The target is the transcriptional regulatory protein PrrA from Beijerinckia sp. L45, possibly a single domain of it. The site combines a helical surface bearing several basic side chains with loops rich in aromatic residues and small side chains.

Target sequence: MELIARIEALLRRPAESRETTLRVGPLELDLIGRTVKRGDRVIDLLPREFRLLEYMMQRSDQVLTRAMLLEEVWNYKFVPATNPVDVHMGRLRHKVDGPDDVPMIHNVRGAGFILRAGP

The starting design is a 65-residue minibinder with two helices: SMSLEDKIKEVLEEIEIVLKPMDELEKNGDVDEEAKRFMMRMHRKDLKELIEILKKLIEKLEEQQ

The predicted pose of the binder on its target:
Amino acid sequence: MELIARIEALLRRPAESRETTLRVGPLELDLIGRTVKRGDRVIDLLPREFRLLEYMMQRSDQVLTRAMLLEEVWNYKFVPATNPVDVHMGRLRHKVDGPDDVPMIHNVRGAGFILRAGP
Amino acid sequence: SMSLEDKIKEVLEEIEIVLKPMDELEKNGDVDEEAKRFMMRMHRKDLKELIEILKKLIEKLEEQQ
């Protein structure tokens, strides 16, 4: 009984942390309701912006290349003639990092982008 | 702080961004057919979501009148 219950407990995910919500510092993303907030500020994202933020939050503190982002968010297996990553990243940064906020989304020159909770 | 009109413009711009790769993909003869079908399905899903968002914004605009 105790061993089986222990295994079941280890396999059970907390409803708040893994199945429904991503959290990086003040930033919280609800996978079920598809809502985003930074502290008390609700952030309205378009579908591709939401997927971009979700991917970056799942890989917080990792440098994410434009090629990785194209494949995972835009489903491109090939390099397109236009560069959608920079346009969407600009929109996302503007929405997530307000003028009085500590920036969370950073450009890593020559490498890509990174999301992190603090400086 | 975005007006309803600004939100509609943003959605219309995003629709254009989605449509462009759909057109490029349709014309690209070097893409494997299975990969092309998958990518087109994903773009169509994104477009459908954007159309629903646009419809709701237009409804809000009409309610203000």

On the target, the helical part of the site includes P47, R48, E49, W74, P84, V87, H88, R91 and K95, while loops supply D44, L46, N75, Y76, F78 and P80 through N83. Below, residues belong to the binder unless labelled as the target's. All structures and binding outcomes are computational predictions, not measurements. Each trial modifies the parent, the best design so far, and is compared with it.

Trial 1 makes E13M in the first helix, where the glutamate forms a salt bridge with target R91. The predicted effect on binding is strongly detrimental. The variant cannot be placed reliably on the target, so the methionine's contacts are unknown. A neutral side chain cannot pair with arginine as a carboxylate does, which probably accounts for the loss.

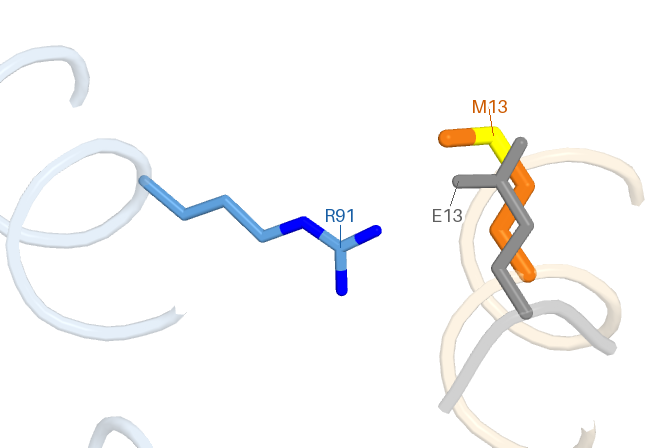
E13M beside target R91, with the old side chain in gray, the new one in orange and the target in blue. Throughout, dashed lines are the polar contacts of just the one model drawn; the discussion ignores those that don't recur across predictions.

Trial 2 makes E10Y. E10 rests against target L46 and pairs with target K95, but also lies near the like charge of target E49. The variant's modelled engagement with the target fades sharply, and no dependable bound arrangement emerges. Losing the salt bridge and adding a bulky ring presumably outweigh any relief from repulsion.

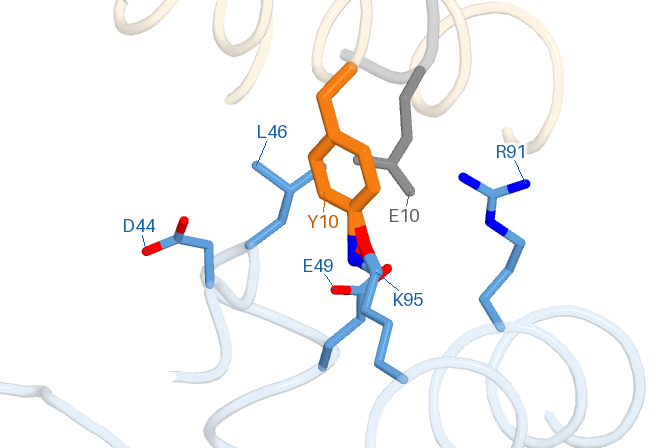
E10Y with target D44, L46, E49, R91 and K95.

Trial 3 makes E10D, shortening the same acid between target L46, E49 and K95 by one methylene. The prediction: a much better binder, which becomes the parent. D10 keeps those neighbours and adds a salt bridge and a backbone hydrogen bond to target R91. Elsewhere, M2 gains a backbone hydrogen bond to target D44 and E14 approaches target E49, while I17, V18 and P21 lose contact with target H88, R48 and Y76, respectively. The shorter acid seems to reseat the helix so that one carboxylate reaches both basic residues.

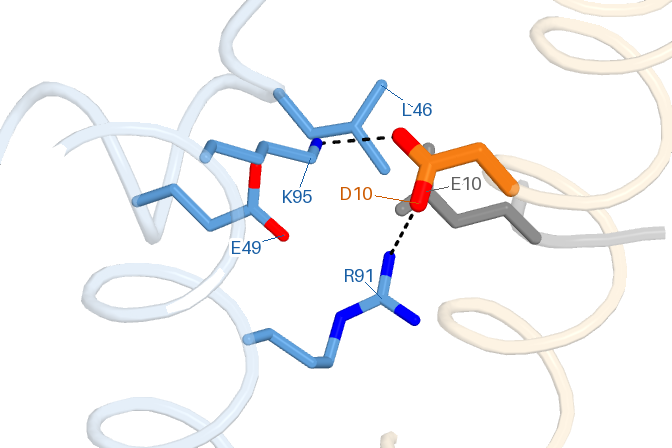
E10D with target L46, E49, R91 and K95.

Trial 4 makes D46E in the second helix, lengthening an acid paired with target R48. It would seem that D46E leaves predicted affinity about where it was, and it is not kept. The glutamate forms the same salt bridge, perhaps because the flexible arginine can accommodate either length.

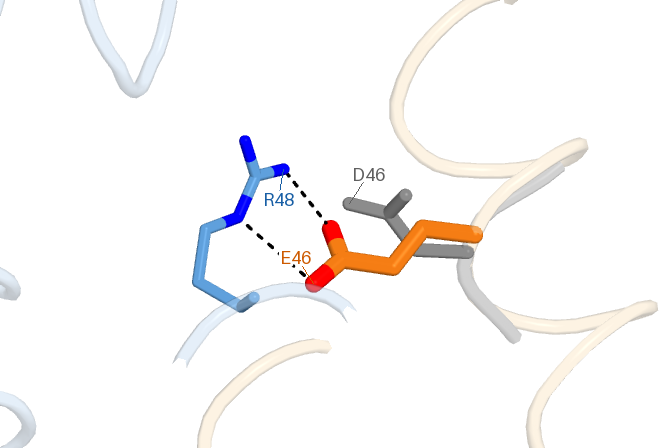
D46E beside target R48.

Trial 5 makes M2W/E49L. M2, in the N-terminal loop, contacts target D44 and shares a backbone hydrogen bond with it, and binder E49 lies against target P47. The computed effect on binding is strongly detrimental. W2 lies on target K95 instead, while L49 retains the proline contact. D10 loses target L46, although K7, F38 and H43 gain contacts with target D44, N75 and R48, respectively. Rearrangement near the N terminus may be responsible, but neither substitution is tested alone.

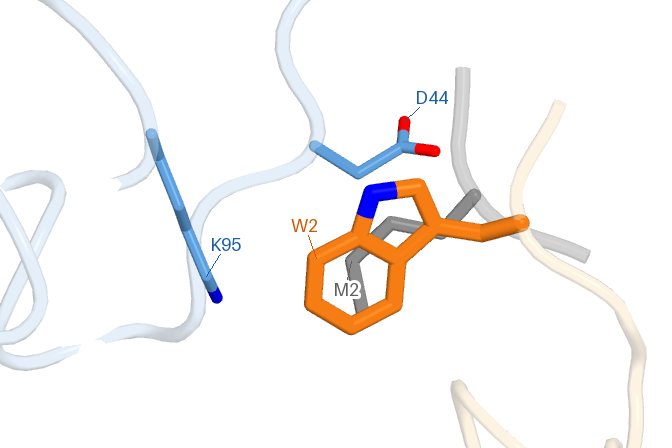
M2W with target D44 and K95.

Trial 6 makes D10W/D46E, changing the aspartate that bridges target R91 and K95 and the one paired with target R48. The variant's predicted engagement weakens greatly, leaving no trustworthy model of the complex. Because D46E alone is neutral, D10W is the likely cause. Like tyrosine, tryptophan puts a large uncharged ring where a small anion appears to fit.

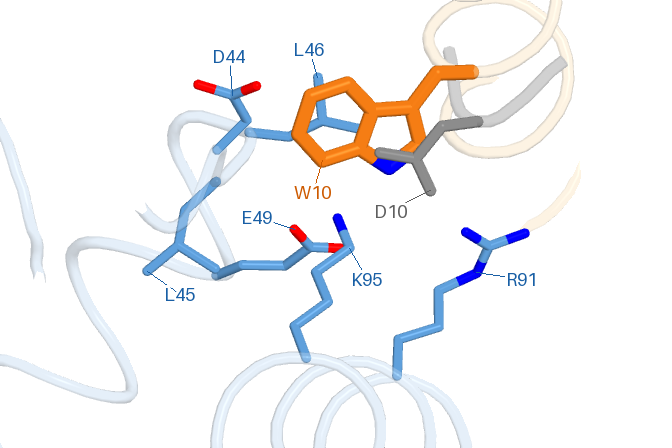
D10W with target D44, L45, L46, E49, R91 and K95.

Trial 7 makes K20R at a first-helix position with no persistent target contact. K20R: a worse binder, by prediction. The arginine finds no lasting partner either, and the charge is unchanged, so the contacts do not explain the decline.

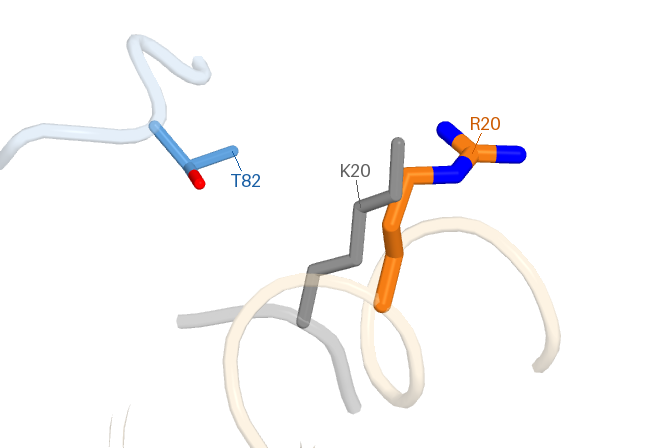
K20R with target T82.

Trial 8 makes E14A/V31L. E14 lies against target L46 and H88, hydrogen-bonds to that histidine and pairs with target R91, close to target E49. V31, in the loop between the helices, touches target F78. The pair appears to leave computed affinity far lower, with the binding geometry unresolved. Alanine can make none of the glutamate's polar interactions, a plausible explanation, though a contribution from V31L cannot be excluded.

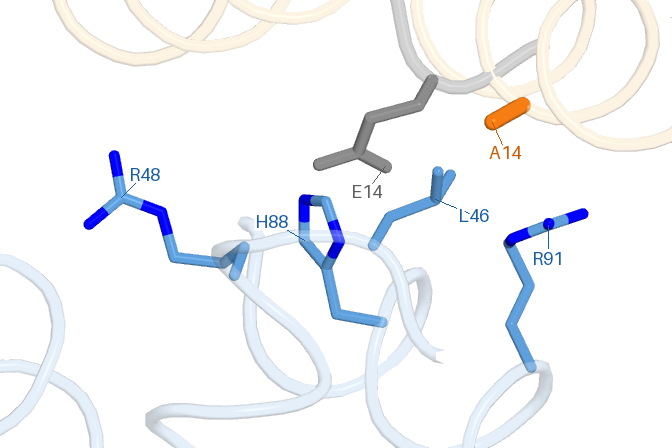
E14A with target L46, R48, H88 and R91.

Trial 9 makes V11L, enlarging a first-helix residue that only grazes target L46. The predicted effect on binding is strongly unfavorable, and the variant has no well-defined position on the target. So slight a contact does not explain so large a loss. Leucine might crowd the interface or disturb the binder's own packing.

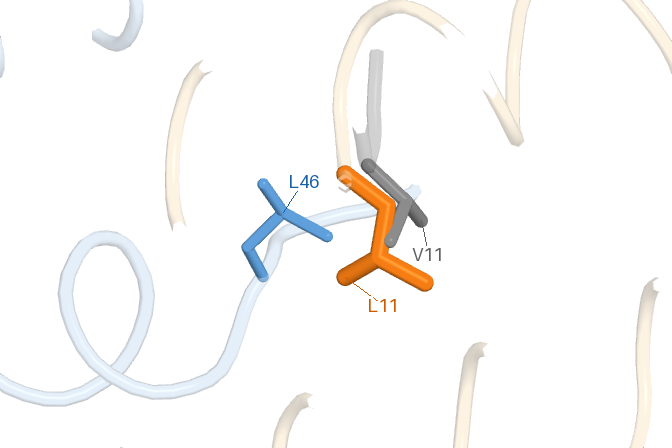
V11L beside target L46.

Trial 10 makes D10E/E49A, lengthening the acid held by target R91 and K95 and truncating the binder glutamate on target P47. The variant's modelled engagement falls steeply, and its contacts cannot be assigned. D10E reverses the large gain of trial 3 and could suffice to explain this, so the cost of E49A, if any, remains unknown.

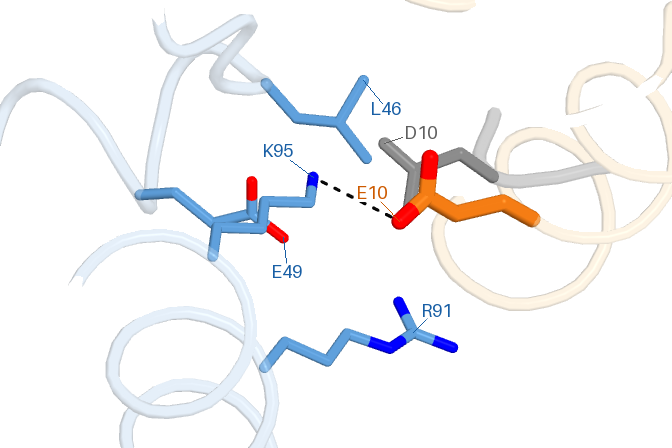
D10E with target L46, E49, R91 and K95.

Trial 11 makes I17R in the first helix, where isoleucine sits against target V87 and R91. It would seem that I17R leaves predicted affinity much lower. No credible docked arrangement results. Arginine would bring a positive charge to a nonpolar contact next to another arginine, probably incurring both desolvation and repulsion.

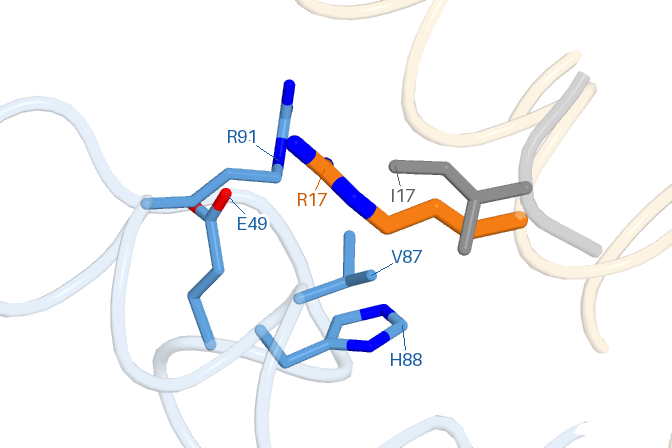
I17R, laid onto the parent's pose, with target E49, V87, H88 and R91.

Trial 12 makes E13R, reversing the charge of a residue salt-bridged to target R91. The computed effect on binding is severely detrimental, and the binder's placement becomes uncertain. With both methionine and arginine faring badly, the simplest inference is that this position needs its negative charge in these parents.

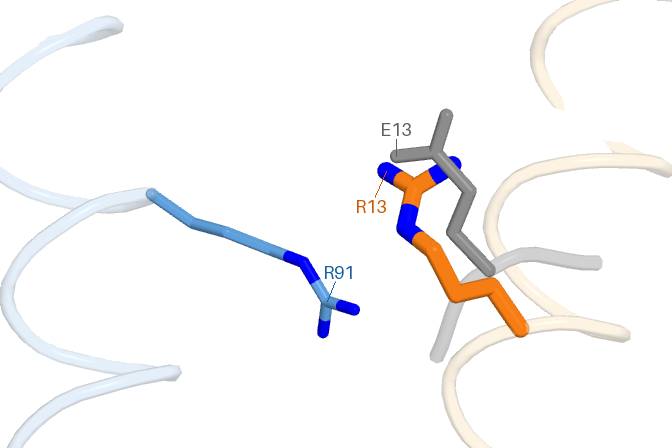
E13R beside target R91.

Trial 13 makes P21L, replacing a first-helix proline that has no consistent target contact in the parent. The variant's predicted engagement intensifies greatly, and P21L joins E10D in the new parent. L21 nestles against target P80, T82 and P84. I17 regains target H88, and E14 is no longer close to target E49. Leucine probably helps by covering a largely nonpolar patch, and removing proline may also regularize the helix by restoring a backbone hydrogen-bond donor.

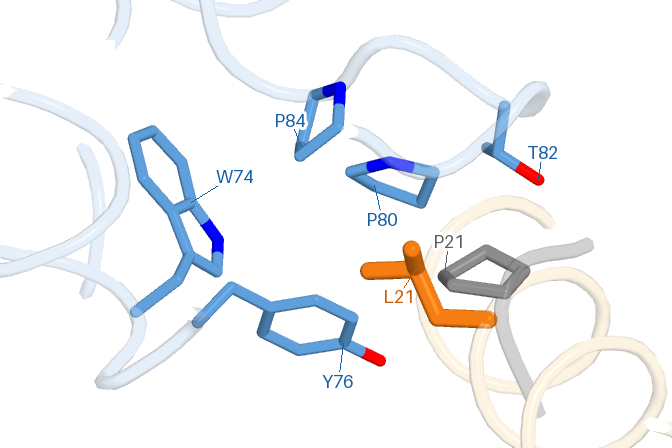
P21L with target W74, Y76, P80, T82 and P84.

Trial 14 makes I17K/K20H. I17 now rests on target V87 and H88, while K20 just brushes target T82. The prediction: a far worse binder, without a reliable bound structure. The result echoes I17R and suggests that a cation is poorly tolerated at position 17, although K20H may share responsibility.

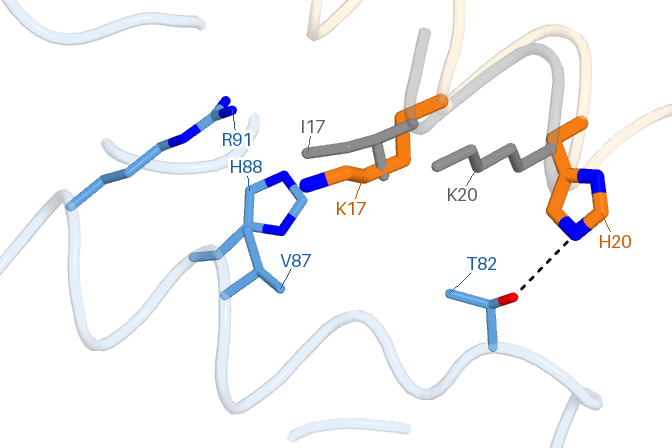
I17K/K20H with target T82, V87, H88 and R91.

Trial 15 makes I17F/M39L, changing the isoleucine on target V87 and H88 and a second-helix methionine on target Y76 and F78. It would seem that the pair leaves modelled affinity higher, and both substitutions are carried forward. F17 keeps the old contacts and extends to target T82 and P84, while L39 adds target N75. L21 also reaches target Y76 and M42 reaches target W74 and N75, though D10 loses its backbone hydrogen bond to target R91. Broader nonpolar packing is the likely benefit, but it cannot be credited to either substitution separately.

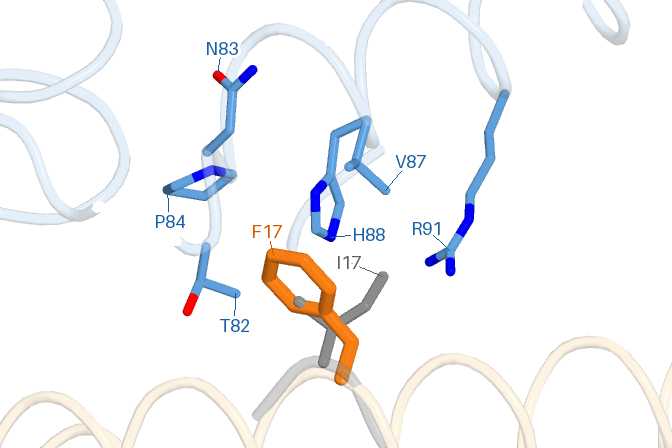
I17F with target T82, N83, P84, V87, H88 and R91.

Trial 16 makes N28L in the connecting loop, where asparagine makes only glancing contact with target F78. The predicted effect on binding is neutral, and the parent is retained. Leucine does settle against the ring, but this peripheral contact may bury too little surface to matter.

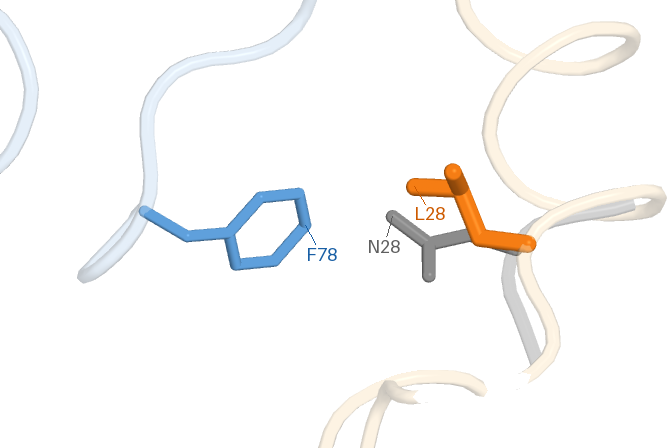
N28L beside target F78.

Trial 17 makes E24W/D46V. E24, in the first helix, lies against target P80 and A81 and hydrogen-bonds to the backbone of target A81 and T82, as well as to that threonine's side chain. D46 pairs with target R48. The variant's computed engagement fades. W24 contacts target F78, P80 and A81, and V46 touches target R48, but the hydrogen bonds and salt bridge are gone. L50 gains target P47, while M2, L21 and M42 lose packing against target D44, T82 and W74, respectively. Nonpolar contact apparently fails to replace the polar interactions, with each substitution's share unresolved.

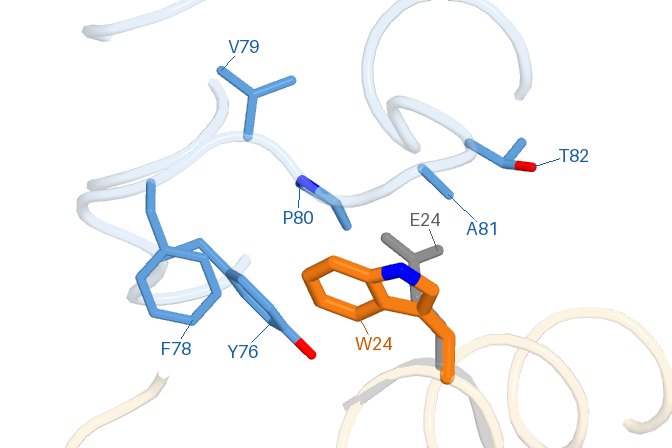
E24W with target Y76, F78, V79, P80, A81 and T82.

Trial 18 makes M42Q in the second helix, where methionine lies along target W74 and N75. M42Q: essentially no change in predicted binding, so it is not adopted. Glutamine touches target R48 and hydrogen-bonds to target N75 and the backbone of target W74. These polar contacts seem to compensate about evenly for the lost packing.

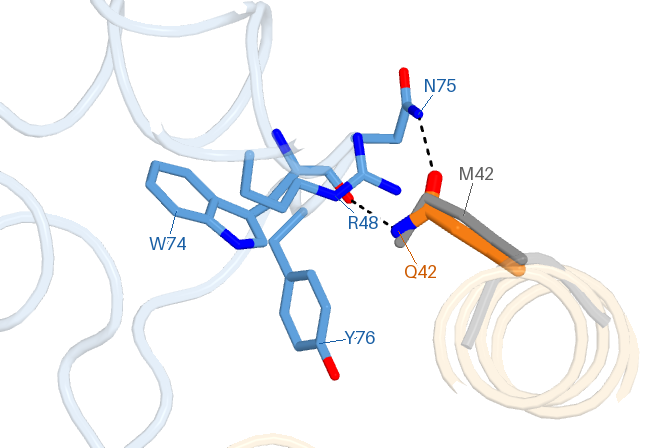
M42Q with target R48, W74, N75 and Y76.

Trial 19 makes N28K, again replacing the loop asparagine that skims target F78. It would seem that N28K leaves expected affinity about where it was, and the parent stands. Lysine lies against the ring as leucine does, which supports the inference that extra contact here contributes little.

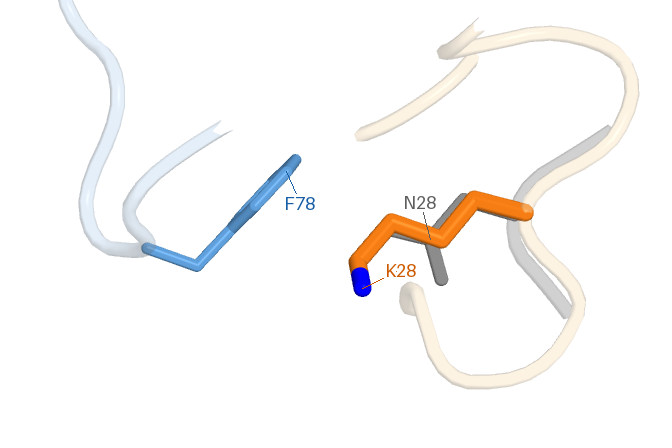
N28K beside target F78.

The best design overall is the trial 15 variant, E10D/I17F/P21L/M39L relative to the start. It is predicted to bind far better than the starting design, and its interface is modelled with confidence.

Final sequence: SMSLEDKIKDVLEEIEFVLKLMDELEKNGDVDEEAKRFLMRMHRKDLKELIEILKKLIEKLEEQQ

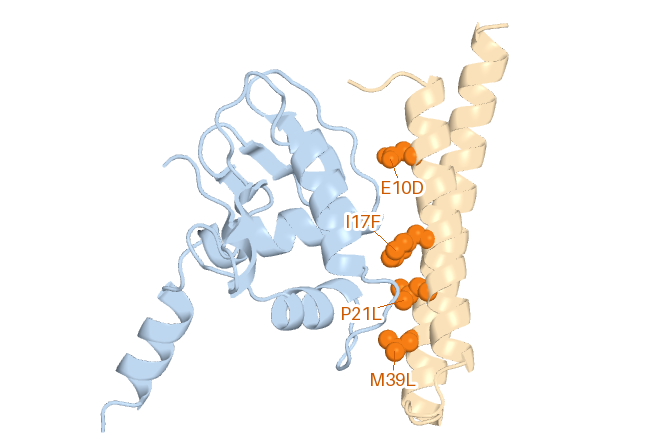
The final complex, with the target in pale blue, the binder in pale orange and side chains that differ from the start as orange spheres.

The predictions favor a binder whose first helix presents acids to the basic patch around target R91 and K95. Position 10 does best with aspartate, well ahead of glutamate or an aromatic residue, and E14 links target H88 and R91. E13 is also worth retaining: although it is not among the final contacts, both replacements fare badly in earlier parents. Further along the helix, hydrophobic side chains are preferred, with F17 over target T82, P84, V87 and H88, and L21 against target Y76, P80 and T82. The evidence for leucine at 21 is direct, whereas F17 is supported only together with L39, which meets target N75, Y76 and F78.

Around this core, the favored design keeps E24 hydrogen-bonded to target A81 and T82, and an acid at position 46, of either length, paired with target R48. M2 and K7 hold target D44, V31 meets target F78, H43 hydrogen-bonds to target Y76, and binder E49 and I53 cover target P47. Positions 28 and 42 tolerate the substitutions tried without benefiting from them. The predictions argue against positive charge at 13 or 17, leucine at 11, arginine at 20, and exchanging paired acids for nonpolar side chains, even where the replacement still touches the target.